Biochemist: A lone arginine stands among the leucines and phenylalanines at this site on glutamyl-tRNA synthetase from Mycoplasmatota.

The target is: MKIKFKSTIFQNDNENQIEFTAPVEVVNDGEFEILSFNEPSKNVANRIEISQQRINIFAGPTTIYLILDKNQTALNLFELMTPEGVGRELEFYTQVIDYKFENLKEYFFEYELFQKVNNDKLVMGNFKITLTIEN

The starting nanobody is: QVQLVESGGGSVQAGGSLRLSCAASGVTKDIYRVGWFRQAPGKQREFVAAIKVSSRKTYYADSVKGRFTITRDNAKNTMYLQMDSLKPEDTAVYYCNALGVFDEFDIQDYWGQGTQVTVSS

Predicted complex (target, then binder):
């Protein structure tokens, strides 16, 4: 069983694309369909949990939470180290712009990643992701 | 693989001015935000100012709004903080910061070494 991963990344008025195919393990656990695979160029473990209400993405040290409600944002915390070796948290927000799930084997979602700086939105990027599960 | 080098710190009397510079080198194309933070002795590091690379929109902490101006020279990959009407409470180590998003899963945070600003009354 294979997953085809496509991502279109729009940032700094530039568009980049990532595409790969990898072996995937698919498990159902409660409300989630869980997709586990390794990104082949960097050999980074990926886990994507998909339900009707949310998507959780774990890619190496990075976690992205998505709420499948276009009127909501999700808070994401990313822990970084200062030069002094003290941990700090960065707050990032995700807002789903669009999503479409077809036949439970094809998933499309688009989201915006942003920070809030003094009550102002600072957009970090826009991401369009397509996942296709193939036998 | 981004390096930040700060300069321009020093000592000044209250009401004076200083200009900080932060030169960025390395692979900078995926940096979306650059900015300044400061840390006084015994306090947490706090946000001062930021600029979004693509739009050049600026952001300021309330404590510095109207006195500090952040700018960026895209051709030189250099950011500046003009600090006017300086007060003793502005005394701190000032750190240049850059944030990059290299793909949806690769977010990286870069810091300079810090430069001391001292404002005497």
């Amino acid at each position: 069983m294979k997953i085809k991963f496509k991502s279109t990344i729009f940032q700094n008025d530039n568009e980049n694309q990532i595409e790969f195919t990898a072996p995937v393990e698919v498990v159902n656990d409660g409300e989630f369909e869980i997709l586990s695979f390794n990104e082949p160029s960097k050999n980074v473990a990926n886990r994507i949990e998909i339900s009707q209400q949310r998507i959780n993405i774990f890619a190496g040290p990075t976690t992205i939470y998505l709420i499948l409600d276009k009127n909501q944002t999700a808070l994401n915390l990313f822990e970084l180290m200062t030069p002094e070796g003290v941990g700090r948290e960065l707050e990032f927000y995700t807002q789903v712009i669009d999503y479409k799930f077809e036949n439970l084997k094809e998933y499309f979602f688009e989201y915006e990643l942003f920070q809030k700086v003094n009550n102002d939105k600072l957009v970090m990027g826009n991401f369009k992701i397509t996942l296709t599960i193939e036998n | 693989q981004v390096q930040l080098v700060e300069s321009g710190g020093g000592s000044v009397q209250a009401g004076g001015s200083l200009r900080l510079s932060c030169a960025a080198s390395g692979v900078t194309k995926d940096i979306y935000r650059v900015g300044w933070f400061r840390q006084a002795p015994g306090k947490q590091r706090e946000f001062v100012a930021a600029i979004k690379v693509s739009s050049r929109k600026t952001y300021y902490a309330d404590s510095v709004k109207g006195r500090f101006t952040i700018t960026r020279d895209n051709a030189k990959n250099t950011m500046y903080l003009q600090m006017d009407s300086l007060k003793p409470e502005d005394t701190a180590v000032y750190y240049c910061n850059a944030l990059g998003v290299f793909d949806e899963f690769d977010i990286q945070d870069y810091w300079g070494q810090g430069t001391q600003v001292t404002v005497s009354s």

How are its mutations judged?

Structural biologist: Structures and rankings alike come from computation, and no affinity is measured. Each round is compared with the baseline, the best design so far. Numbering is sequential along each chain rather than by antibody convention.

Biochemist: What does R33Y do in CDR1?

Structural biologist: The binder's R33 hydrogen-bonds to target Q115 and rests against L122. With tyrosine, the design ranks lower. Its placement on the target is too uncertain for the contacts to supply a reason.

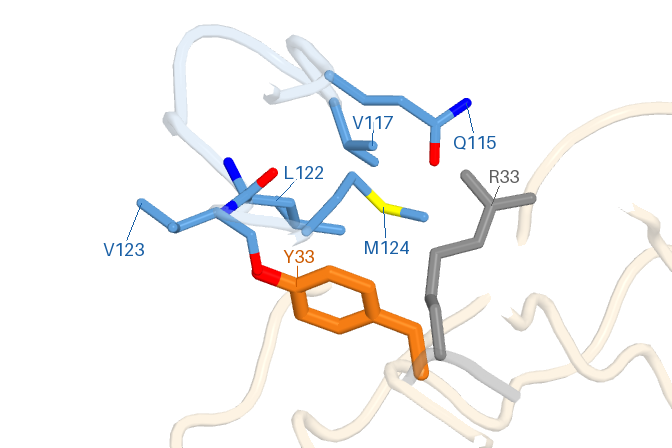
R33Y near Q115 and L122, with the old side chain gray, the new one orange and target residues blue. Each close-up shows one of several predicted models, with close polar atoms joined by dashes; the text counts only contacts that most of the models share.

Biochemist: And D109E in CDR3?

Structural biologist: D109 lies against target L80 and forms a salt bridge with that arginine, R88. Predicted affinity rises sharply, making this the baseline. Glutamate keeps both contacts, while binder F105 gains target I64 and binder R33 loses its hydrogen bond. The extra methylene may preserve the charge pair while letting the loop settle better.

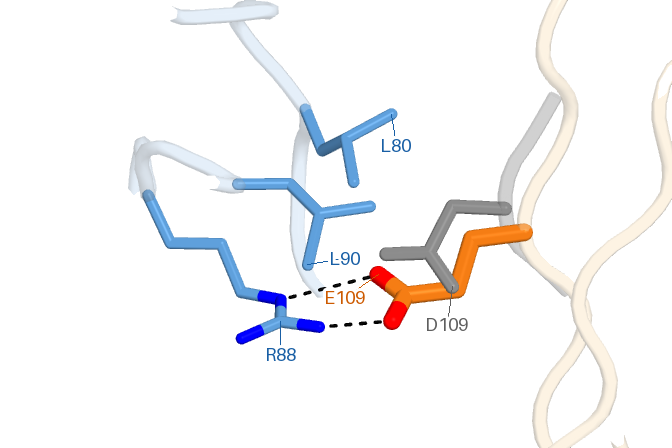
D109E beside target L80, R88 and L90.

Biochemist: What about R33Y on this baseline?

Structural biologist: Here R33 touches target L122 and sits near the like-charged R88. The mutant ranks far worse. Tyrosine still touches L122, but contacts disappear elsewhere, including binder K57's salt bridge to target D120. Any relief of charge repulsion seems outweighed by disturbance to the surrounding interface.

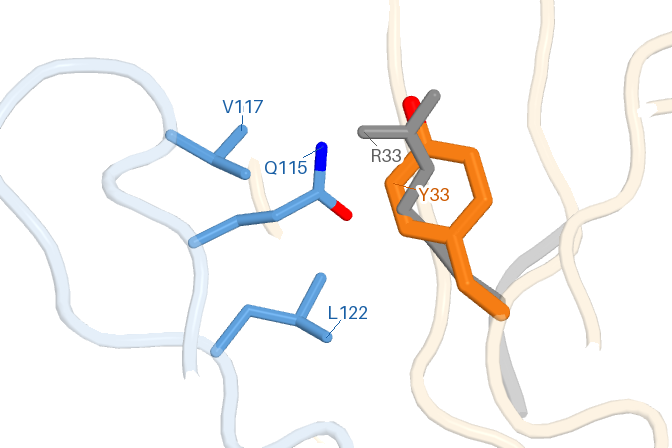
R33Y with target Q115, V117 and L122.

Biochemist: How does D30Q fare in CDR1?

Structural biologist: D30 makes a backbone hydrogen bond to target Q11. This design is expected to be a much weaker binder. Glutamine only grazes target Q11 and N12, and binder F105 loses target I64. Aspartate may help shape the loop so that its backbone can bond.

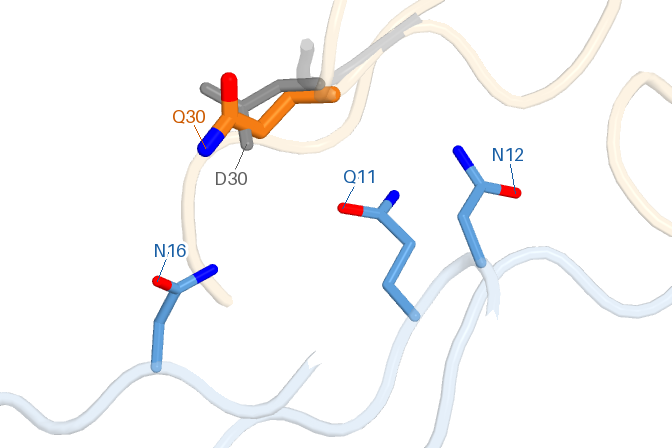
D30Q near target Q11, N12 and N16.

Biochemist: What happens with Q108A?

Structural biologist: Q108, in CDR3, has no persistent contact with the target. The alanine version ranks higher and is carried forward. Alanine has no lasting contact either, but binder E104 picks up target I9, while binder F105 and I107 lose packing against target T62 and M124, respectively. The benefit is probably indirect, perhaps through loop shape.

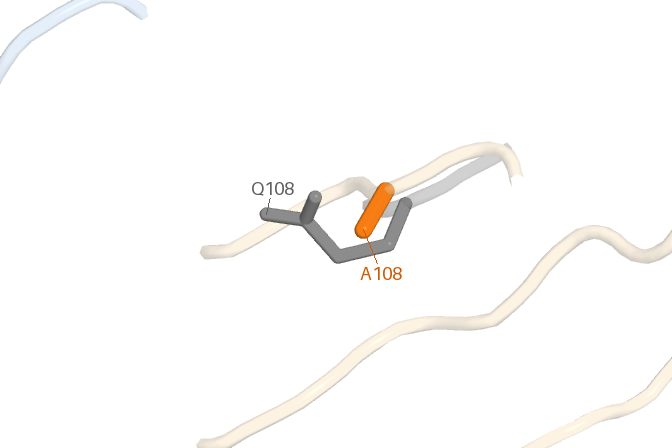
Q108A, with no target residue close enough to draw.

Biochemist: And D30W?

Structural biologist: D30 still has its backbone bond to target Q11. Predicted affinity falls. Tryptophan leans on target N16 instead, and CDR3 loses contact with target I9 and I64. Both larger, neutral replacements give up the backbone bond, which suggests that aspartate supports the local conformation.

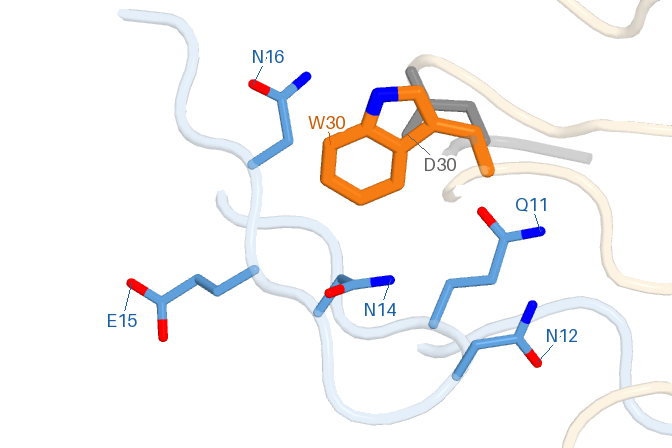
D30W alongside target Q11, N12 and N16.

Biochemist: What does V53H do in CDR2?

Structural biologist: V53 only brushes target N12. The histidine design ranks worse. It makes fuller contact with N12, so the contacts don't explain the result.

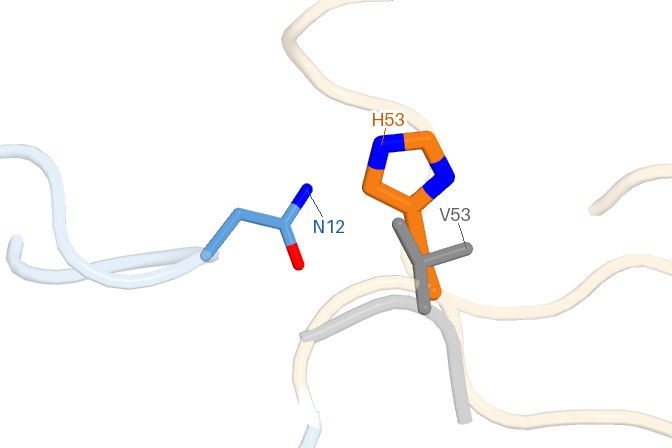
V53H next to target N12.

Biochemist: How about E104Q in CDR3?

Structural biologist: E104 hydrogen-bonds to target S7 and lies against I9, F127 and I129. The ranking is essentially unchanged, so glutamate stays. Glutamine touches target F5, S7 and F127 without that hydrogen bond, and binder D103 gains target I18. The charge appears dispensable, perhaps because new packing compensates.

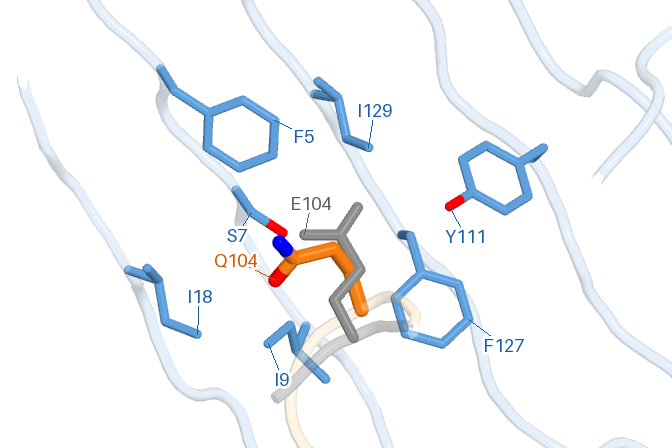
E104Q among target F5, S7, I9, F127 and I129.

Biochemist: And D106E, further along that loop?

Structural biologist: D106 forms a salt bridge with target K42. Predicted affinity holds about level, and the baseline stands. Glutamate keeps the bridge, although binder V101 loses its backbone bond to target Q11. A flexible lysine can plausibly reach an acid of either length.

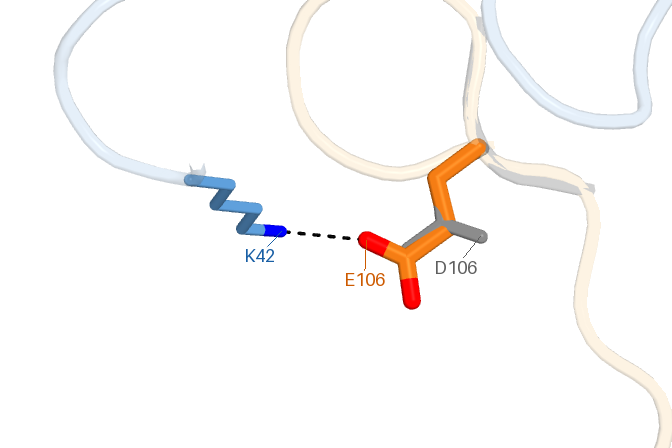
D106E beside target K42.

Biochemist: What comes of F105Y?

Structural biologist: This CDR3 phenylalanine nestles among target F5, I57, A59 and I64, with a backbone hydrogen bond to T62. The mutant ranks far lower. Tyrosine retains A59 and the bond but trades the other partners for target E39 and V44. Burying a hydroxyl without a partner is costly, which may drive the ring out of this hydrophobic pocket.

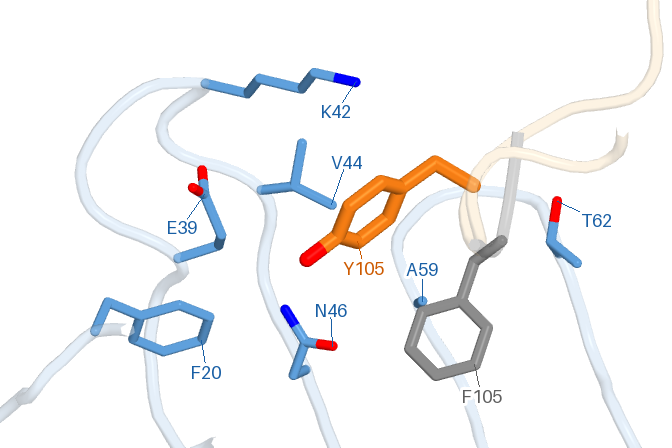
F105Y with target E39, V44, A59 and T62.

Biochemist: How does V101L compare?

Structural biologist: V101, also in CDR3, contacts target M124 and F127 and makes a backbone bond to Q11. The leucine design is expected to be a stronger binder and becomes the baseline. It keeps Q11 and M124 but loses F127, and binder E104 loses target I129. The contacts alone don't account for the gain.

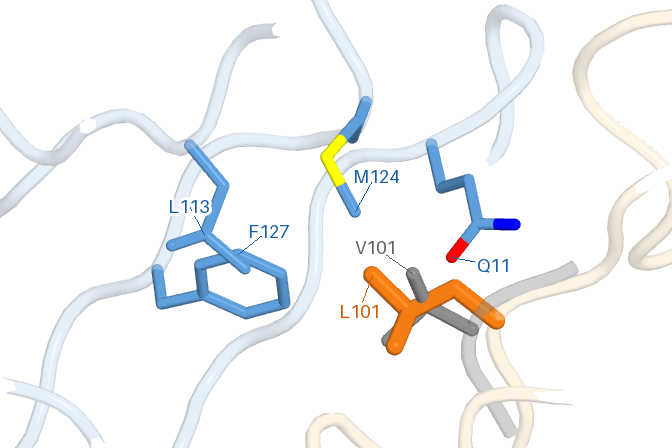
V101L near target Q11, M124 and F127.

Biochemist: What about I107W in the same loop?

Structural biologist: I107 sits against the rings of target F78 and F92. Predicted affinity falls steeply. Tryptophan keeps both and adds target M124, but the binder shifts, and its K29, D30 and I31 lose their backbone bonds to target Q11 and N12. The bulky indole probably fits only by displacing the nanobody.

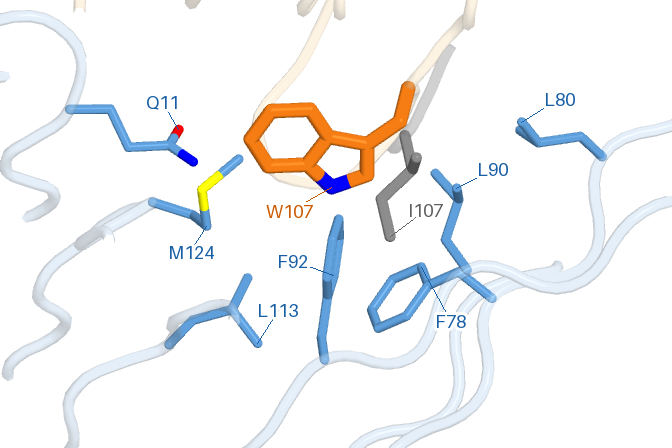
I107W among target F78, F92 and M124.

Biochemist: And F105I?

Structural biologist: F105 still occupies the pocket of target F5, I57, A59 and I64. This version ranks lower. Isoleucine touches target T62, I64 and F127, and the backbone bond to T62 is gone. Together with the tyrosine result, that suggests the pocket prefers a side chain both ring-shaped and nonpolar.

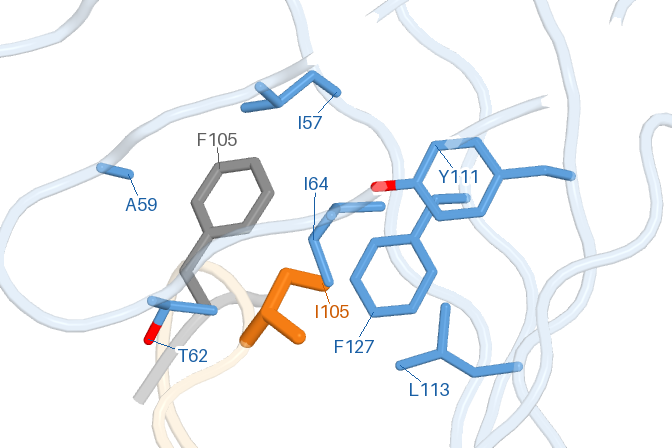
F105I with target I57, A59, T62, I64 and F127.

Biochemist: Where does I107M land?

Structural biologist: The isoleucine's partners are again target F78 and F92. With methionine, the design ranks much worse. Like tryptophan, it keeps them and reaches target M124, while hydrogen bonds vanish elsewhere, here from binder D30 to target Q11 and binder Y59 to target K121. A compact, branched side chain may seat the loop better than either longer one.

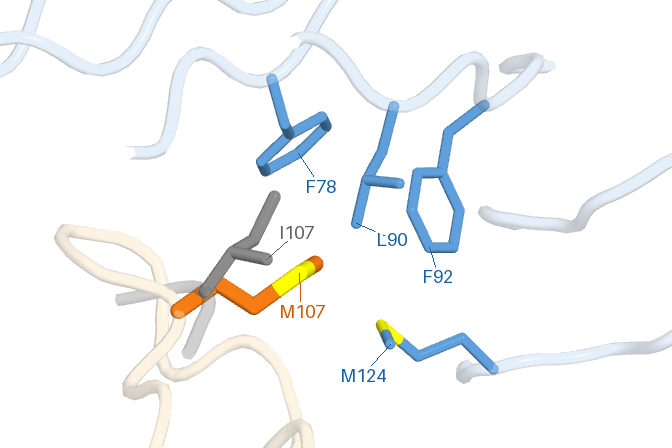
I107M beside target F78, F92 and M124.

Biochemist: What does Y32E do in CDR1?

Structural biologist: Y32 hydrogen-bonds to target Q115 and lies across Q115, L122 and M124. The mutant is expected to be a weaker binder. Glutamate keeps M124 and bonds to target Q11, while binder D30 loses its own bond there. A carboxylate probably cannot replace the ring's broad cover of nonpolar surface.

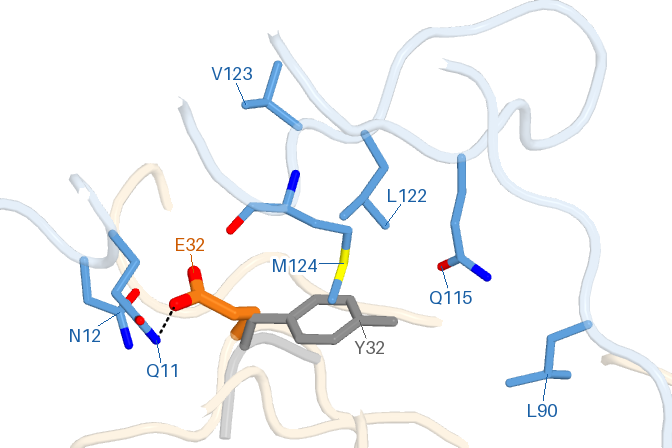
Y32E near target Q11, Q115, L122 and M124.

Biochemist: Which design ranks best overall?

Structural biologist: The one carrying V101L, Q108A and D109E. It ranks far higher than the start, and its interface is predicted with confidence.

Its sequence is: QVQLVESGGGSVQAGGSLRLSCAASGVTKDIYRVGWFRQAPGKQREFVAAIKVSSRKTYYADSVKGRFTITRDNAKNTMYLQMDSLKPEDTAVYYCNALGLFDEFDIAEYWGQGTQVTVSS

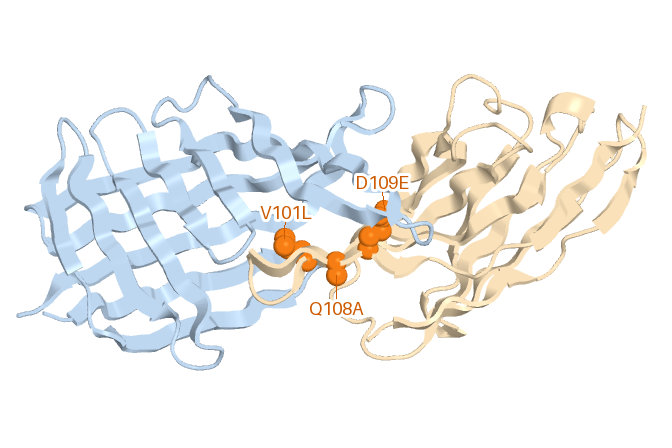
The final complex, with the target pale blue, the binder pale orange, and V101L, Q108A and D109E as orange spheres.

Biochemist: So what does this target want from a binder?

Structural biologist: The predictions favor a closely fitted hydrophobic core in CDR3: phenylalanine at 105 for target F5, I57, A59 and I64, isoleucine at 107 for target F78 and F92, and leucine at 101 against target M124. They prefer glutamate to aspartate at 109, opposite target R88, and alanine to glutamine at 108. Binder position 104 tolerates glutamine, and 106 takes either acid.

In CDR1 they favor keeping D30 with its backbone bond to target Q11, and Y32 and R33 over target L122. Binder K52, K57 and Y59 also engage the target strand from D120 to V123, though no round tests them.

The changes to avoid are a hydroxyl or loss of the ring at 105, longer side chains at 107 or 30, glutamate at 32, tyrosine at 33 and histidine at 53. An added local contact is a poor guide here, since it can come with lost hydrogen bonds in another loop.